How does a binder cover a greasy patch of helices when acidic residues line its edge? Nonpolar side chains reward a close fit, while charged ones are costly to pull out of water unless they find a partner. That is the problem posed here by a phosphopantetheine-binding protein from Streptomyces, or possibly one domain of it, and the binder is a nanobody of 123 residues.

The target sequence: MPLNSARFELTQVRADILSLLGEHIPVQEGVPDDEDLSARGLTSMAIVALIYSIEDHFEVEIPESQMQLRNFLTVKGITEIVLANQR

The starting nanobody: QVQLVESGGGLVQAGGSLRLSCAASGAAGILNIMTWFRQAPGKEREFVAAVDVGTGETTYLPSVKGRFTISRDNAKNTVYLQMSSLKPEDTAVYYCGGVDIDPDDPNSLSRYWGQGTQVTVSS

Computed backbone of the complex, before any changes:
């Protein structure tokens, strides 16, 4: 029996990440998982705002060892961080 | 150990103004990017404003652009949010965020949250 039934699956996590990214950069017509998001205009200020939004939305705390700007430059990197830090 | 402390919240009538402050203490240097978020009752926390301390570049939530101004006092390691033409929908707890980017490893960052300050705008 789940005490907290909300665990985010890969597909849901990726979809939510794209929704959060869409507030900062264009995400229409797909974003390849390995694409460098800086090429779409993702700035350091946007990455900072995104980090806060990710932690709030997914209810995760990203550990200091994973707080590297490069970890947030691809959809794959962001997805992996969220999945690794879900309880 | 860096601590962010918000102040300046309170009760204000619609159309009024309020200035929020976020003081950073314990920082070895000036935080690189400072942000404001807000959370209204029953809603997710939303981005309000950010400033890149080095360049002075700012960005705002569209609904507050022209009404809110983020600014900084680097000597005091403090950021401000000047709020004007306040509306009841601006009612929320306002949170300061700050990011320190390691000058010796510019991919590495540390992020900090404040505890929040309540802003209530009455009609």
């Amino acid at each position: 029996m789940p005490l907290n039934s909300a665990r985010f699956e890969l597909t849901q996590v990726r979809a939510d990440i794209l929704s959060l990214l869409g507030e900062h950069i264009p995400v229409q017509e797909g974003v390849p998982d390995d694409e460098d998001l800086s090429a779409r205009g993702l700035t350091s200020m946007a990455i900072v705002a995104l980090i806060y939004s990710i932690e709030d939305h997914f209810e995760v705390e990203i550990p200091e060892s994973q707080m590297q700007l490069r970890n947030f430059l691809t959809v794959k990197g962001i997805t992996e961080i969220v999945l690794a830090n879900q309880r | 150990q860096v601590q962010l402390v918000e102040s300046g919240g309170g009760l204000v009538q619609a159309g009024g103004s309020l200035r929020l402050s976020c003081a950073a203490s314990g920082a070895a240097g000036i935080l690189n990017i400072m942000t404001w978020f807000r959370q209204a009752p029953g809603k997710e926390r939303e981005f309000v404003a950010a400033v890149d301390v080095g360049t002075g570049e700012t960005t705002y939530l569209p609904s507050v652009k022209g009404r809110f101004t983020i600014s900084r006092d680097n000597a005091k390691n403090t950021v401000y949010l000047q709020m004007s033409s306040l509306k009841p929908e601006d009612t929320a707890v306002y949170y300061c965020g700050g990011v320190d980017i390691d000058p010796d490893d510019p991919n590495s960052l540390s992020r900090y949250w404040g505890q929040g300050t309540q802003v209530t705008v009455s009609s």

All structures and changes in binding described here are computational predictions, not experimental observations. Residues are numbered straight along each chain, without an antibody numbering scheme. Each variant is built from and compared with the baseline, the best design up to that point.

At the start, the nanobody's CDR2 loop gathers around the target's M45, and its CDR1 residue I33 lies against the target's S44, M45 and V48. Framework aromatics meet the target's A49 and Y52, while CDR3 reaches across to I51, E55, M67 and L69.

The first variant changes I to L at position 33 and L to I at position 109. It scores below the baseline. The binder's L109 rests against the target's I51, M67 and L69, with a backbone hydrogen bond to M67, but the variant cannot be placed reliably. Both substitutions only move a branch in a side chain, so shape may matter as well as hydrophobicity at one or both sites.

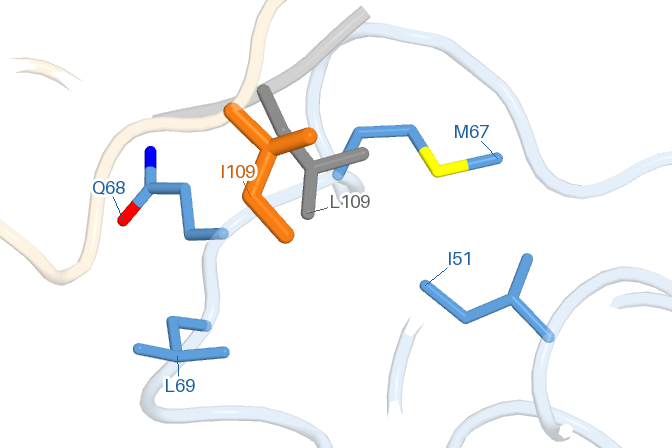
L to I at position 109, with the old side chain in gray, the new one in orange and the target's I51, M67, Q68 and L69 in blue. The close-ups each come from a single predicted structure, whose polar contacts are dashed; some don't hold up in repeat predictions, and the text doesn't count them.

Changing R to S at position 111 and Y to F at position 112, both in CDR3, is computed to be unfavorable. The binder's R111 forms a salt bridge with the target's E55 and leans on Y52 and M67, while Y112 bonds to Y52 through its backbone. No trustworthy complex emerges. Phenylalanine has the same backbone, so suspicion falls on serine, which is too short and lacks the charge to replace arginine.

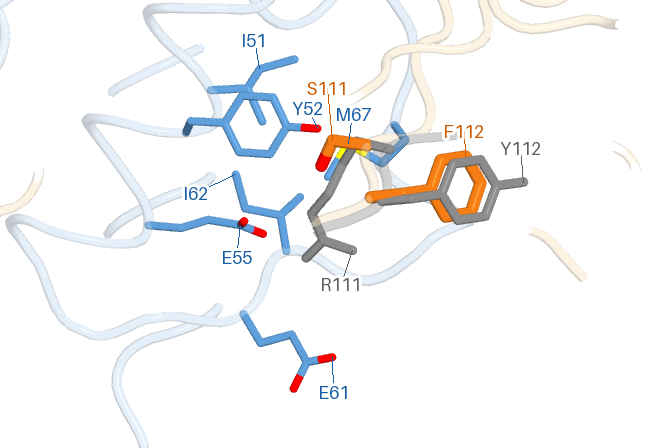
R to S at 111 and Y to F at 112, laid onto the earlier design's pose, near the target's Y52, E55 and M67.

With G to Q at position 97 and Y to L at position 112, the design comes out behind in the prediction. The binder's G97 only grazes the target's Y52, the residue that Y112's backbone engages. Glutamine might crowd that ring, but the variant's placement is too uncertain to tell.

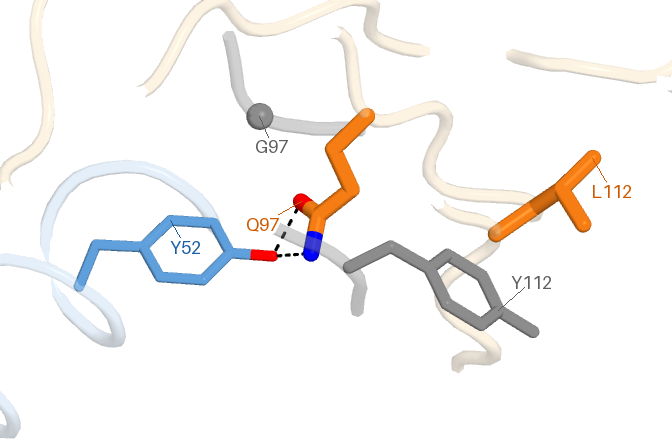
G to Q at 97 and Y to L at 112 beside the target's Y52.

Next come V to Y at position 99 and N to H at position 107, and the variant scores far above the baseline. Where valine reached only the target's V48, tyrosine also lies against Y52 and hydrogen bonds to it. H107 trades asparagine's backbone bond with the target's L69 for hydrogen bonds to Q68 and R70, and rests against R70.

The binder's T35 also gains contact and a hydrogen bond with Y52, although the backbone bonds of L109 and Y112 disappear, as does R111's contact with Y52. A ring that covers more nonpolar surface while bringing a polar group is a plausible advantage, but the credit belongs to the pair. Both substitutions enter the baseline.

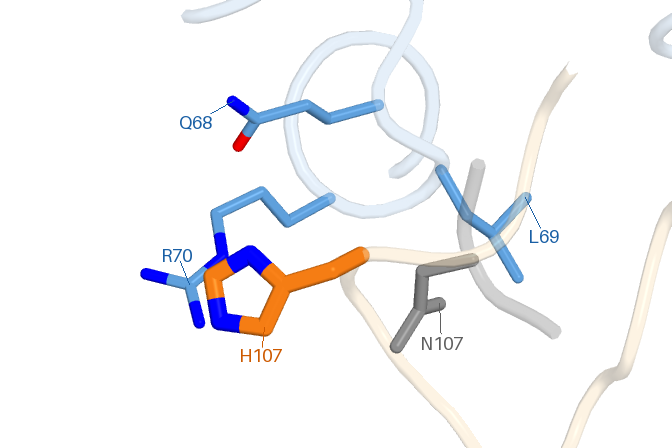
N to H at 107 with the target's Q68, L69 and R70.

A variant with T to D at position 35 and L to M at position 109 is inferior by the score. D35 still touches and bonds to the target's Y52, and M109 meets the same group as leucine now does: I51, M67, Q68, L69 and F72. A few peripheral contacts fade, including the binder's I33 with the target's S44. The contacts explain little, though burying a charge and ordering a flexible methionine could each carry a cost.

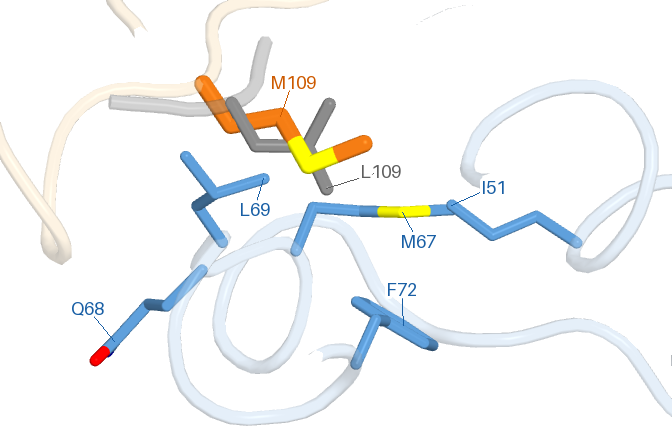
L to M at 109 among the target's I51, M67, Q68, L69 and F72.

Substituting A to V at position 50 and R to L at position 111 proves strongly unfavorable in the computation. The binder's A50 sits against the target's M45. R111, in this baseline, pairs with the target's E55, bonds to the backbone of I62 and lies along M67. The variant has no dependable binding arrangement. Leucine can supply neither polar interaction, and valine may be too bulky beside M45.

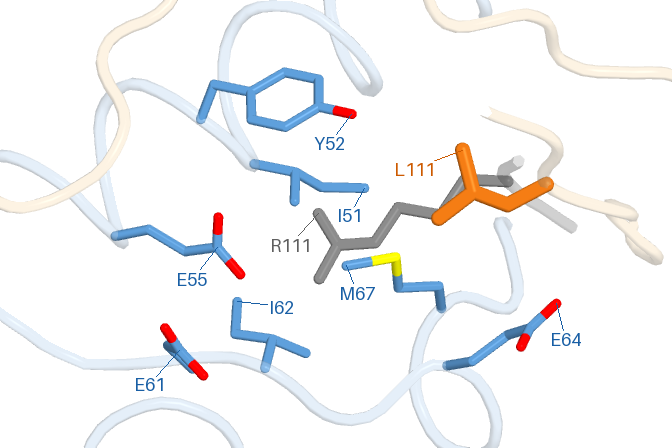
R to L at 111 near the target's E55, I62 and M67.

G to D at position 97, together with Y to K at position 99, leaves the design far behind in the prediction. The model cannot settle on a complex. Lysine removes the ring that covered the target's V48 and Y52, and aspartate puts a charge where glycine just brushed Y52. This largely nonpolar surface probably offers little to repay either charge for leaving water.

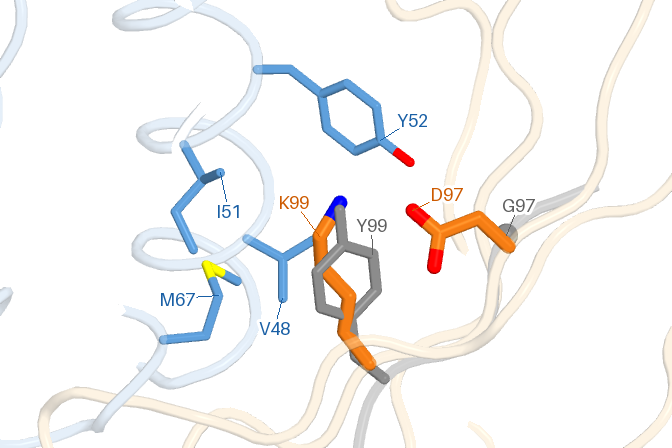
Y to K at 99 and G to D at 97, laid onto the earlier design's pose, with the target's V48, I51, Y52 and M67.

In CDR2, A to Y at position 50 and T to Y at position 59 score far below the baseline. Both original residues contact the target's M45. Y50 keeps that contact and adds A49, but Y59 hardly reaches M45, and the binder's T35 loses its hold on the target's Y52. The larger side chains may push the surfaces out of register, so an extra local contact need not mean a better interface.

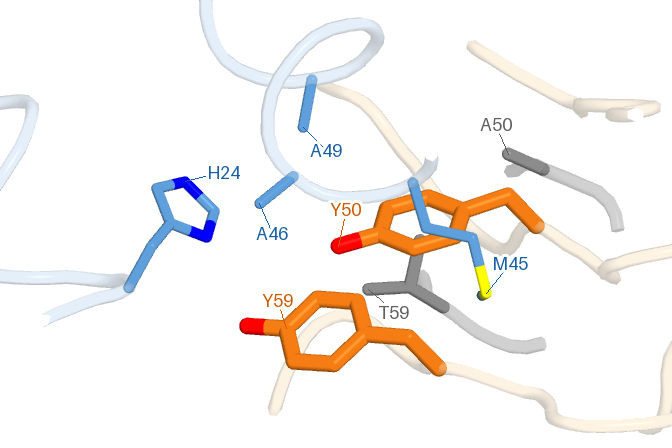
A to Y at 50 and T to Y at 59 with the target's H24, M45, A46 and A49.

The variant carrying D to S at position 105 and S to V at position 108 is computed to be unfavorable. Both CDR3 positions only skim the target's L69 beforehand; S105 still does, and V108 makes no lasting contact. The binder's I101 picks up the target's I47, and P106 replaces H107 against R70. The loop seems to shift, but these exchanges give no clear reason for the decline.

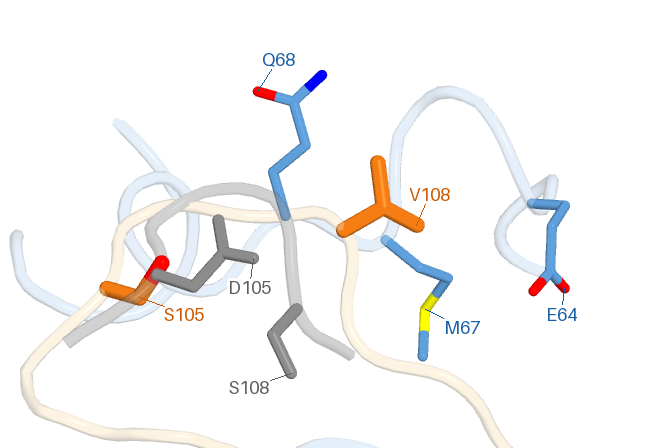
S to V at 108 and D to S at 105, with the old binder laid onto the new pose, near the target's E64, M67 and Q68.

Y to N at position 99 and R to K at position 111 make a design that is far inferior by the score. Its position on the target is unresolved. Asparagine can hydrogen bond but cannot cover the target's V48 and Y52 as a ring does. Lysine retains a charge for the target's E55, yet may struggle to reach the I62 backbone at the same time.

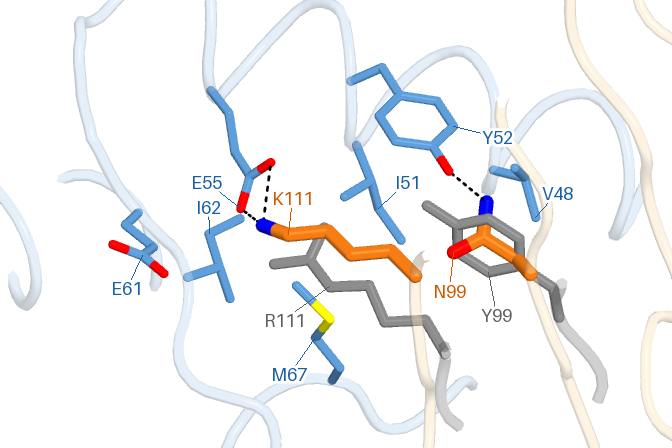
R to K at 111 and Y to N at 99 with the target's V48, Y52, E55 and I62.

With Y to W at position 99 and L to F at position 109, the variant comes out ahead in the prediction. W99 keeps the contacts with the target's V48 and Y52, including the hydrogen bond, and extends to I51. F109 meets the same residues as leucine and restores the backbone bond to the target's M67.

Elsewhere, the binder's I101 gains contact with I47, while P106 loses backbone bonds to L69 and R70, and H107 slips off R70. Fuller coverage of the hydrophobic patch likely outweighs those losses, though the two rings' contributions cannot be separated. W99 and F109 join the baseline.

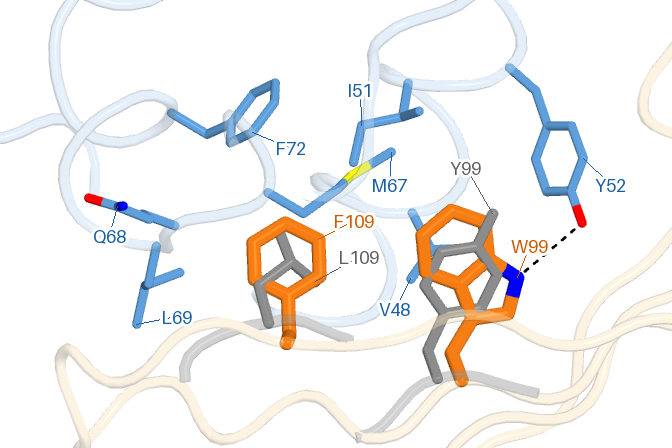
L to F at 109 and Y to W at 99 against the target's V48, I51, Y52, M67, L69 and F72.

Changing H to D at position 107 and F to R at position 109 gives a variant that scores below the baseline. D107 forms a salt bridge with the target's R70, where histidine only brushed Q68 and L69, and R109 forms one with the target's E64. However, phenylalanine's contacts with I51, M67, Q68, L69 and F72 vanish, along with its backbone bond. The new charge pairs apparently cannot make up for leaving that cluster.

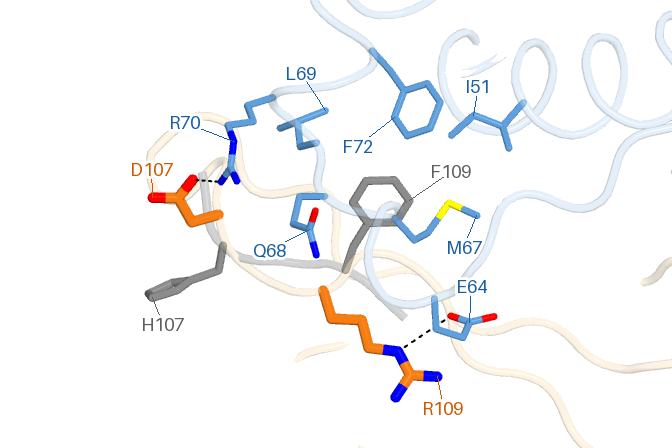
F to R at 109 and H to D at 107 with the target's E64, M67, L69, R70 and F72.

A to V at position 50, this time with R to W at position 111, falls far behind in the prediction. V50 still meets the target's M45. W111 lies against the target's E64 and M67 but gives up the links to E55 and I62, and the hydrogen bonds from the binder's W99 and F109 go too. An aromatic ring seems a poor replacement for arginine's polar network, although valine may share the blame.

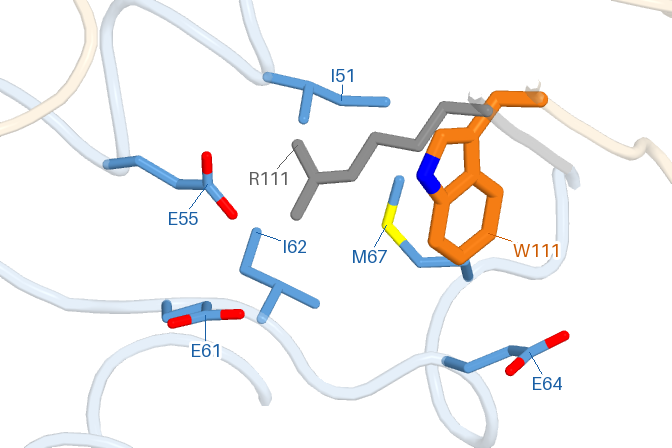
R to W at 111 near the target's E55, I62, E64 and M67.

The combination of G to D at position 97 and R to D at position 111 is computed to be highly unfavorable. D97 gains a hydrogen bond to the target's Y52, but D111 holds none of arginine's contacts, and the binder's D52 leaves the target's M45. Reversing the charge near the target's E55 probably turns attraction into repulsion.

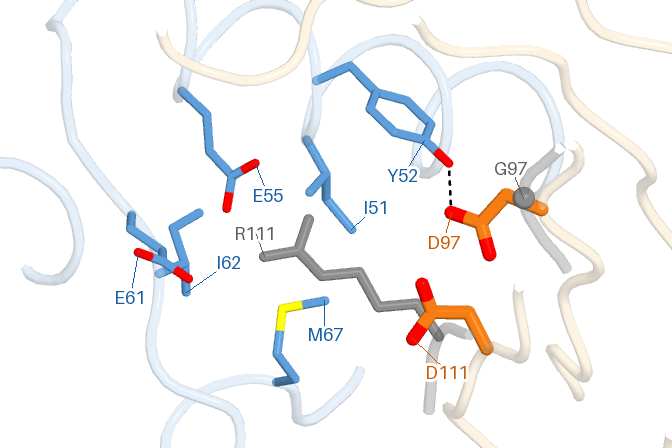
R to D at 111 and G to D at 97 with the target's Y52, E55, E61 and I62.

Within CDR3, P to S at position 103 and D to P at position 105 yield a design that is superior by the score. The original residues make only glancing contact with the target, and neither replacement touches it consistently. Instead, the binder's W99 reaches the target's M67, P106 meets Q68, and H107 forms a backbone bond with L69, while I101 leaves I47 and F109 leaves Q68.

Proline restricts the backbone, so relocating it may shape the loop to present its neighbors better. Removing a negative charge near an acidic target could also help. Both substitutions are carried into the baseline.

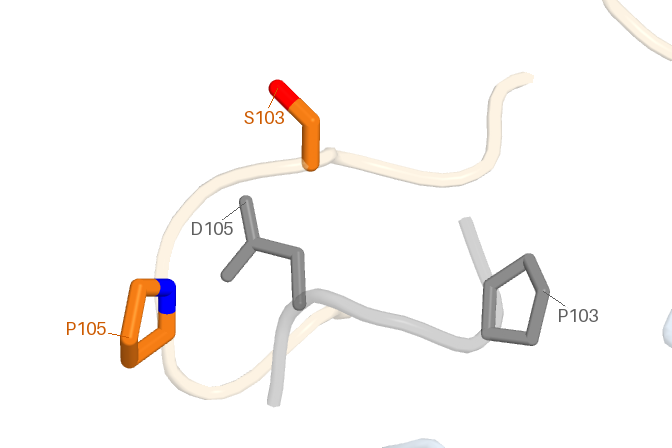
P to S at 103 and D to P at 105, with the old binder laid onto the new pose and no target residue close enough to draw.

H to F at position 107 and S to A at position 108 score about level with the baseline, which stays unchanged. F107 keeps histidine's contact and backbone bond with the target's L69, and A108, like serine, only skirts M67 and Q68. In this loop arrangement, the polar groups of those two side chains appear dispensable.

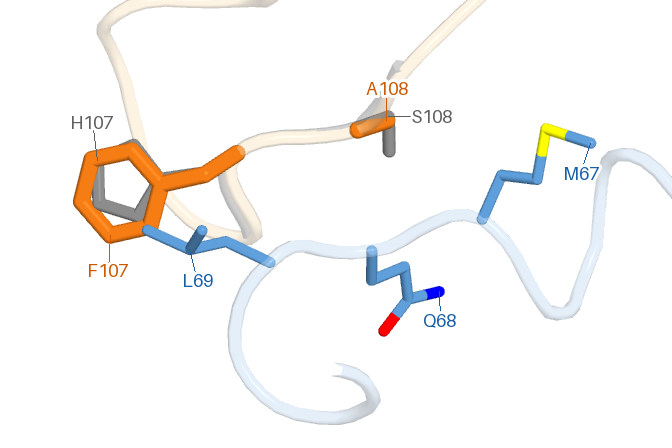
H to F at 107 and S to A at 108 beside the target's M67, Q68 and L69.

Pairing F to R at position 109 with S to N at position 110 is far inferior by the score. F109 nestles among the target's I47, I51, M67, L69 and F72, whereas arginine merely grazes E64. N110 touches E64 and, like serine, bonds to it, now through the backbone. The binder's H107 also loses its grip on L69, suggesting that the phenylalanine anchors this stretch of loop.

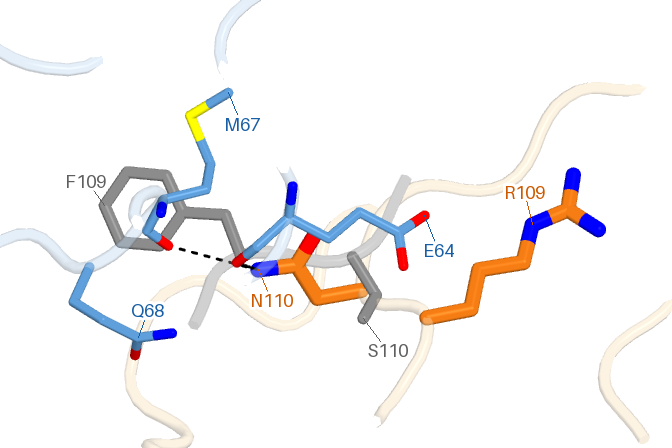
F to R at 109 and S to N at 110, with the old binder laid onto the new pose, near the target's E64, M67 and Q68.

D to E at position 52 and R to K at position 111 together score far below the baseline. The binder's E52 still contacts the target's M45, and K111 preserves the salt bridge with E55. Missing are arginine's bond to the I62 backbone and its contact with M67. Positive charge alone may be insufficient here, though the longer acid at 52 could also contribute.

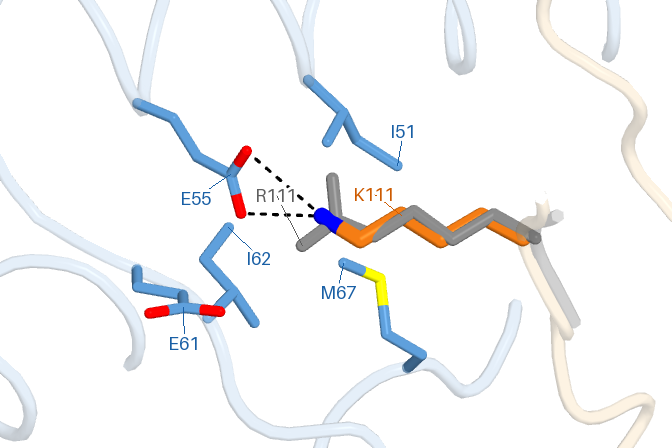
R to K at 111 with the target's E55, I62 and M67.

The best design overall therefore carries V to W at position 99, P to S at 103, D to P at 105, N to H at 107 and L to F at 109. It scores far above the starting nanobody, and its interface is predicted with confidence.

Its sequence: QVQLVESGGGLVQAGGSLRLSCAASGAAGILNIMTWFRQAPGKEREFVAAVDVGTGETTYLPSVKGRFTISRDNAKNTVYLQMSSLKPEDTAVYYCGGWDIDSDPPHSFSRYWGQGTQVTVSS

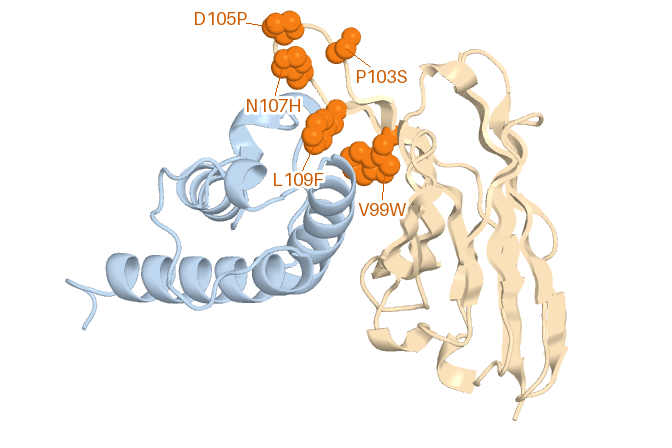
The final complex, with the target in pale blue, the binder in pale orange and side chains that differ from the start as orange spheres.

For this target, the predictions favor large aromatics at the hydrophobic center. Tryptophan at binder position 99 spans the target's V48, I51, Y52 and M67 and hydrogen bonds to Y52, which the binder's T35 also engages. Phenylalanine at 109 fits among the target's I47, I51, M67, L69 and F72. At the acidic edge they favor arginine at 111, which links E55, the I62 backbone and M67; every variant replacing it falls behind, though always with a second substitution present.

They also favor a CDR3 with serine at 103 and proline at 105, in which histidine or phenylalanine at 107 can bond to the target's L69 through its backbone. Small residues look safest at 50, beside the target's M45, and at 97, beside Y52. The things to avoid, by these predictions, are extra bulk around M45, charged or small polar replacements for the central rings, and new salt bridges bought at the expense of hydrophobic contact.